# Design review: a minibinder for ribosomal protein uS8

The target is bacterial uS8, a protein of the small ribosomal subunit. The binder is a 65-residue miniprotein. All structures and binding changes described here come from computation, and none has been observed in an experiment.

Target sequence: MSVTDPIADLLTRIRNAYGAMHSTVTVSPSRMREALLHILDEEGYISGFSKDGDNIVVDLKYHENKAVVAGLKRVSKPGRRIYVGVKSIPSVQNGLGICILSTSRGILEGKKAAEIGVGGELLCEIW

Starting binder sequence: GEEDEDEEEEVDEEEIEEIAEVLEKIYGPKRKKKLLEIAKKGKVKFSKKYRKFLRKWLKYYKENQ

Co-folded model of the target and the binder:
């Protein structure tokens, strides 16, 4: 089984798991997937992730039995890639949410990408 | 409803203070501080959908105090 866009697949799995109120999501490891998960963890959108055999288990975050993620919008998709320059990096929910980019410097949260002056492929918005 | 859930709405100062406390409980003091800093710079606007999500938390905490 091949996955043509591993990042899009991970984002879809996380969104679907939160919608179904699952406690975890299991995915195969990759440098890009781990980089994305570190951002989600750092920003408080998941409880963490860990290795379990040949897989990564992502612990979804709930507070008082409600998901902490209000929304996750996939922006760039395999059929239509969306790229933004530094000046076009969006502000999500007035700055309270985040966006995530794939850049020449790796997978970065939008504010970090703006700080180092790089744009890239706009992967998603989360809030 | 018939509301456009992607439409942004201004949040008044009383609601901002209530939301700030909810953010602290859910995400911690860093997220609360982030909202308060945004409010100092100008008007706070959220999508109707996100505001509805936050109001569900406000209702929960009022009912469980």
């Amino acid at each position: 089984m091949s996955v043509t866009d591993p990042i899009a697949d991970l984002l879809t799995r996380i969104r679907n798991a939160y919608g179904a109120m699952h406690s975890t999501v299991t995915v195969s490891p990759s440098r890009m997937r781990e980089a994305l998960l570190h951002i989600l963890d750092e920003e408080g959108y998941i409880s963490g992730f860990s290795k379990d055999g040949d897989n990564i288990v992502v612990d979804l975050k709930y507070h008082e039995n409600k998901a902490v993620v209000a929304g996750l919008k996939r922006v760039s998709k395999p059929g239509r890639r969306i790229y933004v320059g530094v000046k076009s990096i969006p502000s999500v929910q007035n700055g309270l949410g985040i966006c995530i980019l794939s850049t020449s410097r790796g997978i970065l949260e939008g504010k970090k990408a703006a700080e180092i002056g790089v744009g890239g492929e706009l992967l998603c918005e989360i809030w | 409803g018939e509301e456009d859930e992607d439409e942004e709405e201004e949040v008044d100062e009383e609601e901002i203070e209530e939301i700030a406390e909810v953010l602290e409980k859910i995400y911690g003091p860093k997220r609360k501080k982030k909202l308060l800093e945004i409010a100092k710079k100008g008007k706070v606007k959220f999508s109707k959908k996100y505001r509805k999500f936050l109001r569900k938390w406000l209702k929960y905490y009022k009912e469980n105090q």

The starting design sits mainly across two target loops, Lys61 to Val69 and Gln93 to Gly97. Binder Leu23, Arg31, Lys34, Ile38, Phe46 and Tyr50 surround target Leu96, while the binder's second strand hydrogen-bonds to target Gln93 and Asn94. Binder Ile26 and Tyr27 in helix 2, together with Phe53, Trp57, Tyr60 and Tyr61 in helix 4, cover the other loop.

Every replacement is made on the binder. Each variant is built from, and compared with, the best design so far, called the reference.

## Helix 3 and its neighbours around target Leu96

Arg31 to Ser changes a helix 3 residue that lies against target Leu96 and hydrogen-bonds to the backbone of target Glu43. In the model, the replacement appears to impair binding. Serine only grazes Leu96 and makes no bond to Glu43, and binder Lys34 loses its hydrogen bond to the backbone of target Gly95. Serine is probably too short to span the gap, and Arg31 stays.

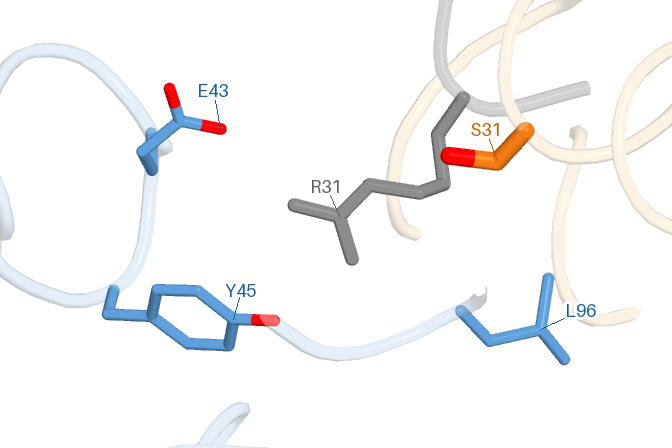
Arg31 to Ser near target Glu43, Tyr45 and Leu96, with the old side chain in gray, the new one in orange and target residues in blue. Only one of the repeated predictions is pictured each time, with dashes for its possible hydrogen bonds; the discussion ignores those that don't recur across predictions.

Arg31 to Lys tests the same contacts with target Glu43 and Leu96. The predicted verdict is a roughly equivalent binder. Lysine still rests against Leu96 and now hydrogen-bonds to its backbone and to target Tyr45, which binder Tyr27 also touches. A long, positively charged side chain seems to serve here even when its partners change. With no clear gain, the reference keeps arginine.

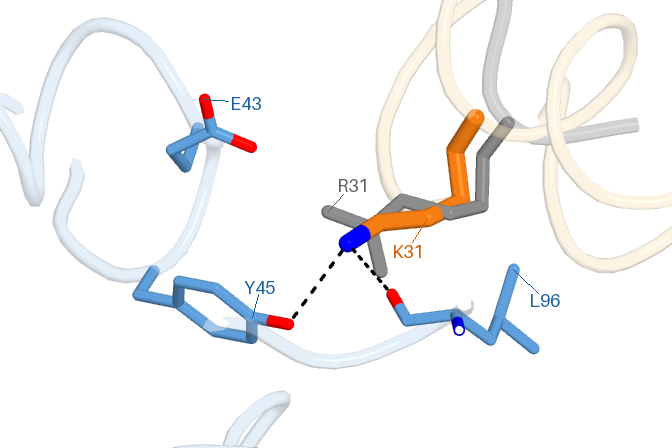
Arg31 to Lys beside target Glu43, Tyr45 and Leu96.

The next variant combines Arg31 to Lys with Phe46 to Gly and Phe53 to Arg. Phe46 lies against target Gln93 and Leu96, and Phe53 covers target Val68, Val69 and Ala70. Predicted affinity falls far below the reference, and the model cannot place the binder reliably. Since Lys31 is tolerated alone, suspicion falls on the loss of the aromatic rings, although their effects cannot be separated. None of these replacements is kept.

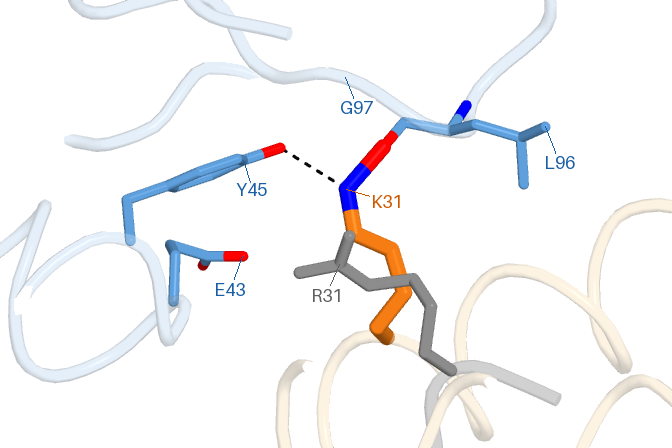
The Arg31 to Lys replacement in this variant, with target Glu43, Tyr45, Leu96 and Gly97.

## Across both target loops

Tyr27 to Ile, Ser47 to Thr and Trp57 to His are made together. Tyr27 touches target Val68 and hydrogen-bonds to its backbone, Ser47 hydrogen-bonds to target Gln93, and Trp57 lies along target His63, Glu64 and Lys66. As a result of these replacements, predicted affinity increases, and the variant becomes the reference.

Ile27 meets target Gly44 and makes a backbone hydrogen bond to target Lys61. Thr47 preserves the bonds to Gln93, while His57 touches Lys66 and hydrogen-bonds to the backbone of target Ala67. Elsewhere, binder Arg31 gains a salt bridge with target Glu43 and contact with target Tyr45, and binder Lys34 bonds to the backbone of target Gly97. Binder Tyr61 loses its bond to His63. The interface seems to settle more favorably as a whole, but no single replacement can take the credit.

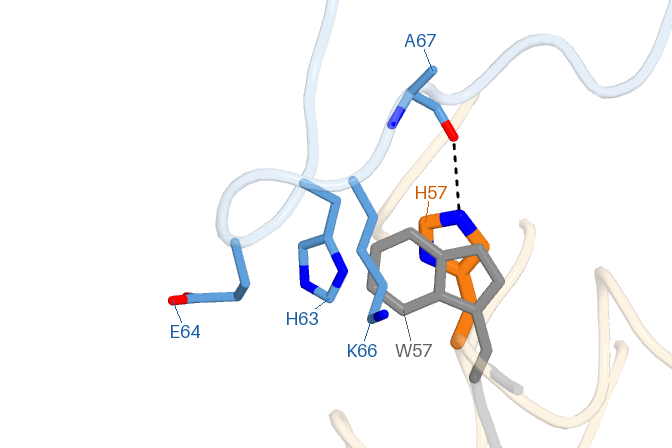
Trp57 to His beside target His63, Glu64, Lys66 and Ala67.

Leu35 to Phe alters a helix 3 residue that only brushes target Leu96. The change is predicted to be strongly destabilizing for binding, and no dependable bound arrangement emerges. So slight a contact does not explain the loss. The larger ring may disturb the binder's own packing, and Leu35 stays.

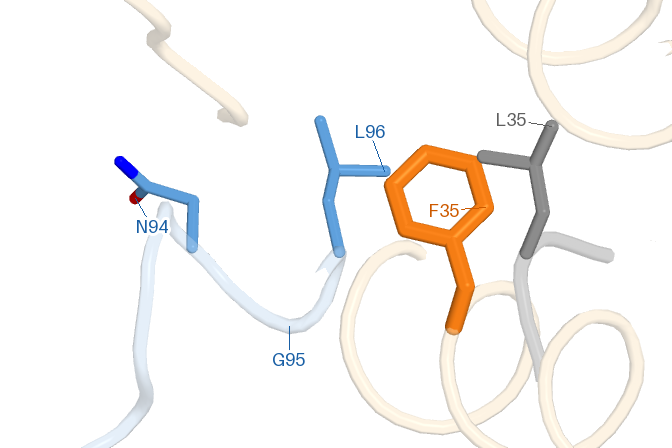
Leu35 to Phe near target Asn94, Gly95 and Leu96.

Ile26 to Met changes a helix 2 residue that, in the current reference, rests against target His63. After this replacement, the computed affinity is higher. Methionine keeps that contact and also reaches target Val68, probably because its longer, flexible side chain can follow the loop's surface. Met26 is carried forward.

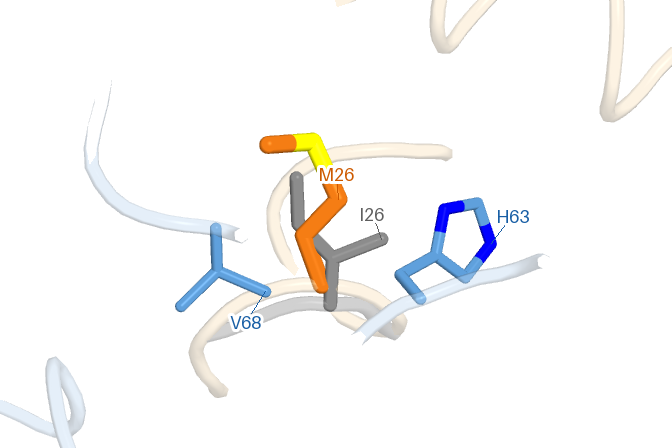
Ile26 to Met beside target His63 and Val68.

## Helix 4 along the target surface

His57 to Tyr replaces a ring that now touches target His63 and Lys66 and hydrogen-bonds to both His63 and the backbone of Ala67. The replacement appears to impair modelled binding severely. Tyrosine still touches His63 and Lys66 but makes neither bond. Binder Phe53 also loses target Val68, and a new backbone bond from binder Lys25 to His63 does not compensate. Histidine's compact ring probably puts its polar atoms where this loop can use them, and it is retained.

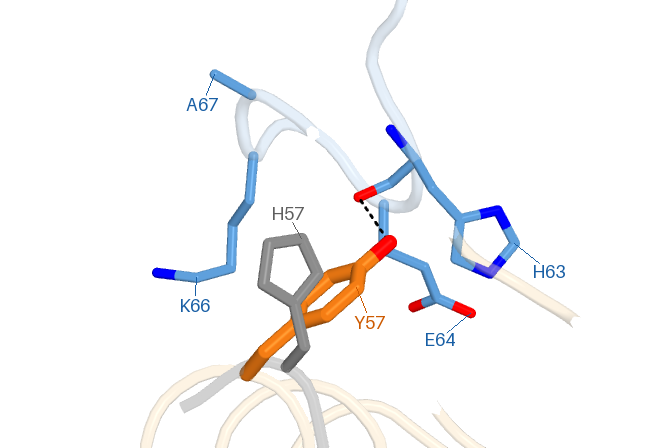
His57 to Tyr with target His63, Glu64, Lys66 and Ala67.

Phe53 to Tyr adds a hydroxyl to the ring covering target Val68, Val69 and Ala70. The computed verdict is an impaired binder. Tyrosine stays against Val69 and Ala70 and hydrogen-bonds to the backbone of target Ala67 and Val68. However, binder His57 loses both its packing and its bond with target His63, and binder Ile27 loses contact with target Tyr45. Accommodating the hydroxyl seems to cost the neighbours more than the new bonds return, so Phe53 stays.

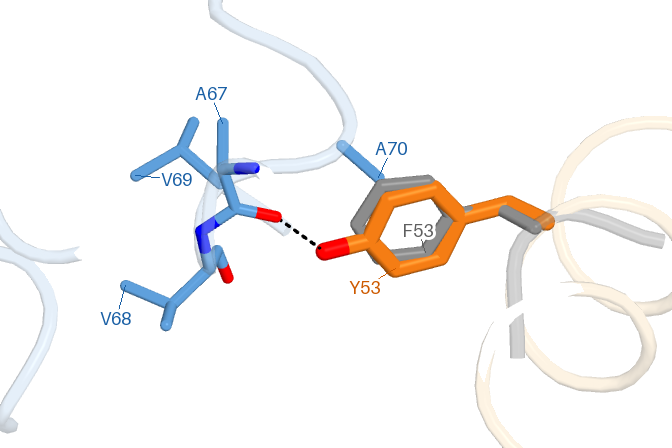
Phe53 to Tyr over target Ala67, Val68, Val69 and Ala70.

Another variant joins Lys45 to Glu, Tyr50 to Trp and Phe53 to Leu. Binder Lys45 makes a backbone hydrogen bond to target Asn94. Tyr50 sits among target Ala70, Gln93, Leu96 and Trp127, with Phe53 over the adjacent patch. Predicted affinity drops far below the reference, and the binder's position becomes uncertain. Resizing two neighbouring hydrophobic side chains could spoil the fit, but the charge reversal may also contribute. The variant is discarded.

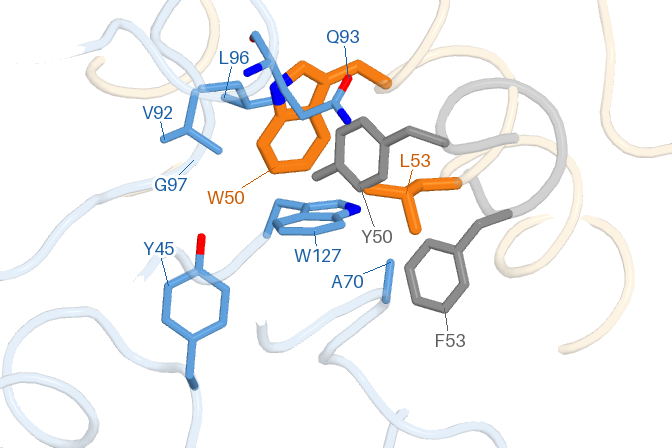
Tyr50 to Trp and Phe53 to Leu, with the variant laid onto the earlier design's pose, near target Ala70, Gln93, Leu96 and Trp127.

Tyr60 to Leu changes a residue lying against target Glu64 and Lys66. As a result, the modelled affinity increases. Leucine keeps both contacts, and binder Lys56 comes close to Lys66, a pairing of like charges that would not ordinarily help. The contacts do not explain the gain, though leucine's preference for helices may play a part. Leu60 joins the reference.

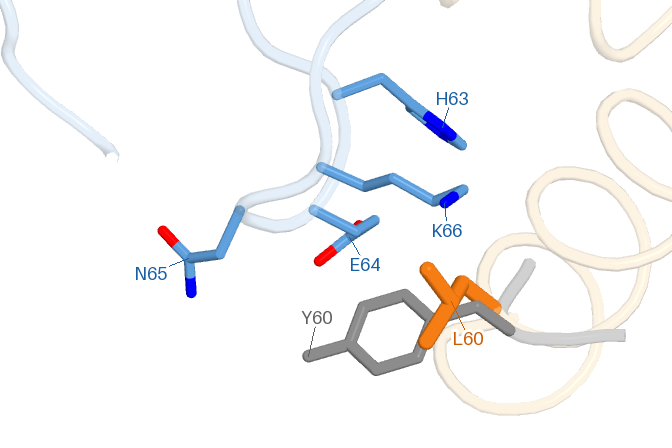
Tyr60 to Leu beside target His63, Glu64, Asn65 and Lys66.

Phe53 to Met replaces a ring that now touches target Lys66 as well as Val68, Val69 and Ala70. The model rates the change as destabilizing for binding. Methionine retains only the contact with Ala70. Taken with the tyrosine result, this suggests that the patch suits a broad, flat and wholly nonpolar side chain. The reference keeps Phe53.

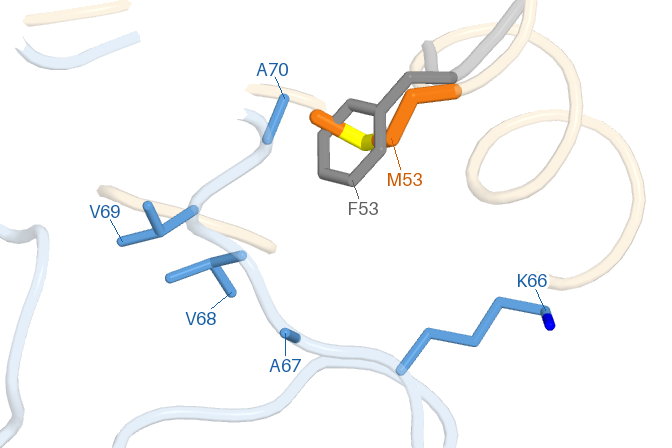
Phe53 to Met over the target stretch from Lys66 to Ala70.

Tyr50 to Leu changes the residue set among target Ala70, Gln93, Leu96 and Trp127. After the replacement, the expected affinity is much lower. Leucine reaches only Gln93, and the losses spread: binder Lys34 leaves Leu96, binder Phe46 leaves Gln93, and binder Thr47 loses its backbone bond to Gln93. Tyrosine probably both fills this site and holds the adjoining strand in position, and it stays.

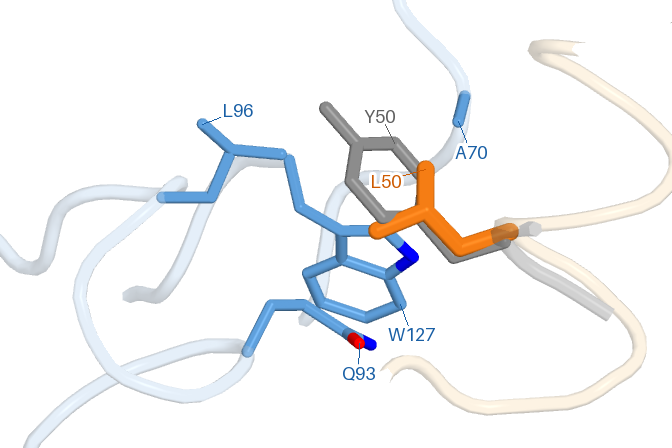
Tyr50 to Leu among target Ala70, Gln93, Leu96 and Trp127.

## The helical faces and the rim of the interface

Leu35 to Glu puts a charge at the position that brushes target Leu96. In the prediction, it appears to weaken binding greatly. Glutamate forms a salt bridge with target Lys111, but binder Arg31 loses its bond to the backbone of target Glu43 and its contact with target Tyr45. The backbone bond to target Lys61 shifts from binder Ile27 to Met26, and Ile27 now touches target Val68. Since both phenylalanine and glutamate fare badly, Leu35 may support the arrangement of the binder's helices. It is retained.

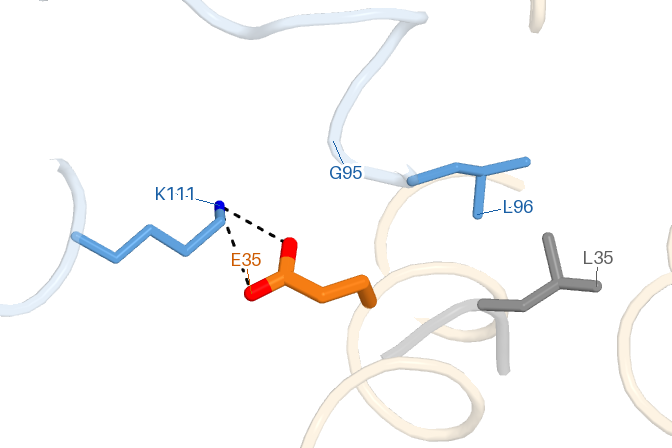
Leu35 to Glu near target Gly95, Leu96 and Lys111.

Lys25 to Arg, Ile38 to Gln and Phe53 to Tyr form the next variant. Lys25 skims target His63, Ile38 lies against target Asn94, Gly95 and Leu96, and Phe53 covers the patch around target Val68. The predicted verdict is a greatly impaired binder, with no trustworthy placement on the target. Tyr53 was already unfavorable in an earlier reference, and a polar glutamine beside Leu96 may add to the cost, but the shares are unknown. The reference is unchanged.

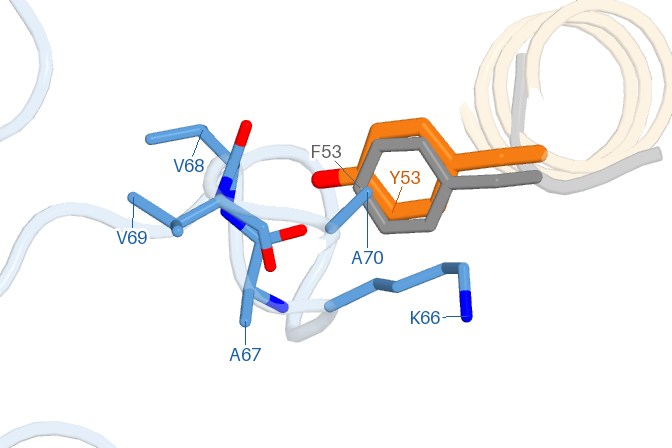
Phe53 to Tyr, with the variant laid onto the earlier design's pose, near target Lys66 to Ala70.

His57 to Asp replaces the ring that touches target His63 and Lys66 and hydrogen-bonds to His63 and Ala67. Computed affinity is sharply decreased relative to the reference. Aspartate makes no lasting contact with the target, despite the positive charge Lys66 offers. Binder Phe53 gains a backbone bond to Lys66 but loses target Val68, binder Ile27 loses target Tyr45, and binder Lys56 moves away from Lys66. As with tyrosine, histidine's particular shape and bonding seem hard to reproduce, so His57 stays.

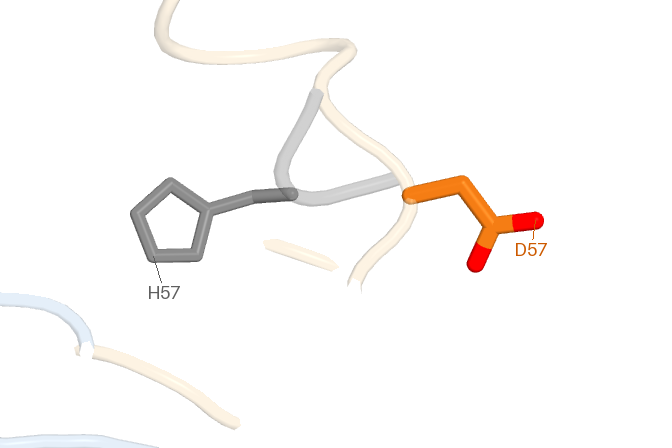
His57 to Asp, with the old binder laid onto the new pose and no target residue close enough to be drawn.

Met26 to Ala, Ile38 to Tyr and Lys45 to Arg are made together. Met26 touches target His63 and Val68, Ile38 lies along target Asn94 to Leu96, and Lys45 makes its backbone bond to Asn94. As a result of the combination, predicted affinity decreases steeply, and the binder sits differently. Ala26 scarcely reaches His63, and Arg45 has no consistent partner. Tyr38 instead meets target Glu43 and Lys111, hydrogen-bonding to Glu43. Disturbing both loop contacts at once may dislodge the binder, though no one replacement can be blamed. None is kept.

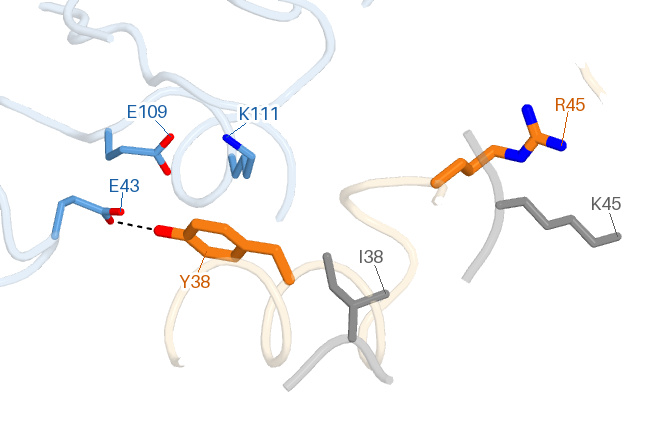
Ile38 to Tyr and Lys45 to Arg, with the old binder laid onto the new pose, near target Glu43, Glu109 and Lys111.

Lys25 to Arg, on its own, changes the residue that skims target His63. The change is predicted to be about neutral for binding. Arginine lies more fully against His63, but this peripheral contact seems to add little, and Lys25 stays. The result also suggests that Arg25 was not the main cause of the loss when combined with Gln38 and Tyr53.

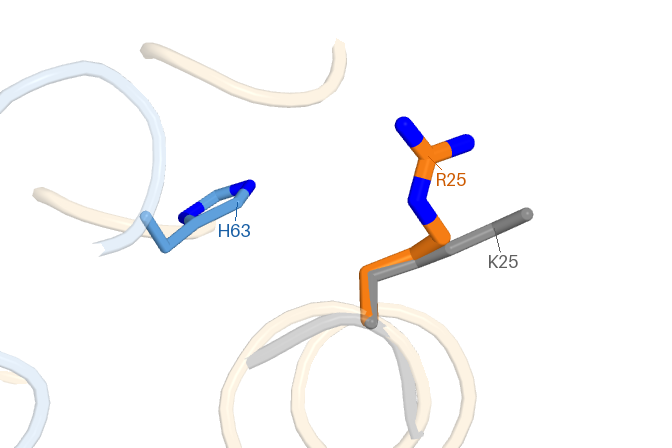
Lys25 to Arg beside target His63.

## The resulting interface

The best design carries Ile26 to Met, Tyr27 to Ile, Ser47 to Thr, Trp57 to His and Tyr60 to Leu. It is predicted to bind far better than the starting design, and its interface is modelled with confidence. At the rim, binder Lys30 forms a salt bridge with target Glu43, and binder Asn64 hydrogen-bonds to target Glu64.

Final binder sequence: GEEDEDEEEEVDEEEIEEIAEVLEKMIGPKRKKKLLEIAKKGKVKFTKKYRKFLRKHLKLYKENQ

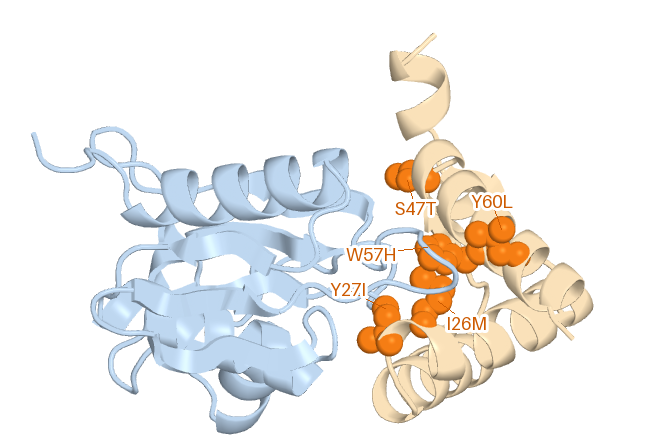
The whole final complex, with the target in pale blue, the binder in pale orange and the side chains that differ from the start as orange spheres.

## What the predictions favor on uS8

The predictions favor two aromatic anchors on the binder: tyrosine at 50, between target Leu96 and Trp127, and phenylalanine at 53, over target Val68 to Ala70. Binder Leu23, Ile38 and Phe46 complete the nonpolar cover of Leu96, while positions 45 and 47 hydrogen-bond to target Asn94 and Gln93. These supporting positions were never changed alone, so their requirements are less certain.

Along the target's His63 loop, the model prefers methionine at binder position 26, histidine at 57 and leucine at 60. Ile27 and Thr47 belong to a favorable combination, without separate evidence for either. Position 31 suits a long, positive side chain near target Glu43 and Tyr45, and position 25 accepts lysine or arginine.

The predictions argue against replacing either anchor with an aliphatic side chain, adding a hydroxyl at 53, shortening 31 to serine, or putting tyrosine or aspartate at 57. They also favor leaving Leu35 alone, however little target it touches. On this surface, a new hydrogen bond or salt bridge can accompany weaker predicted binding when the neighbouring contacts give way.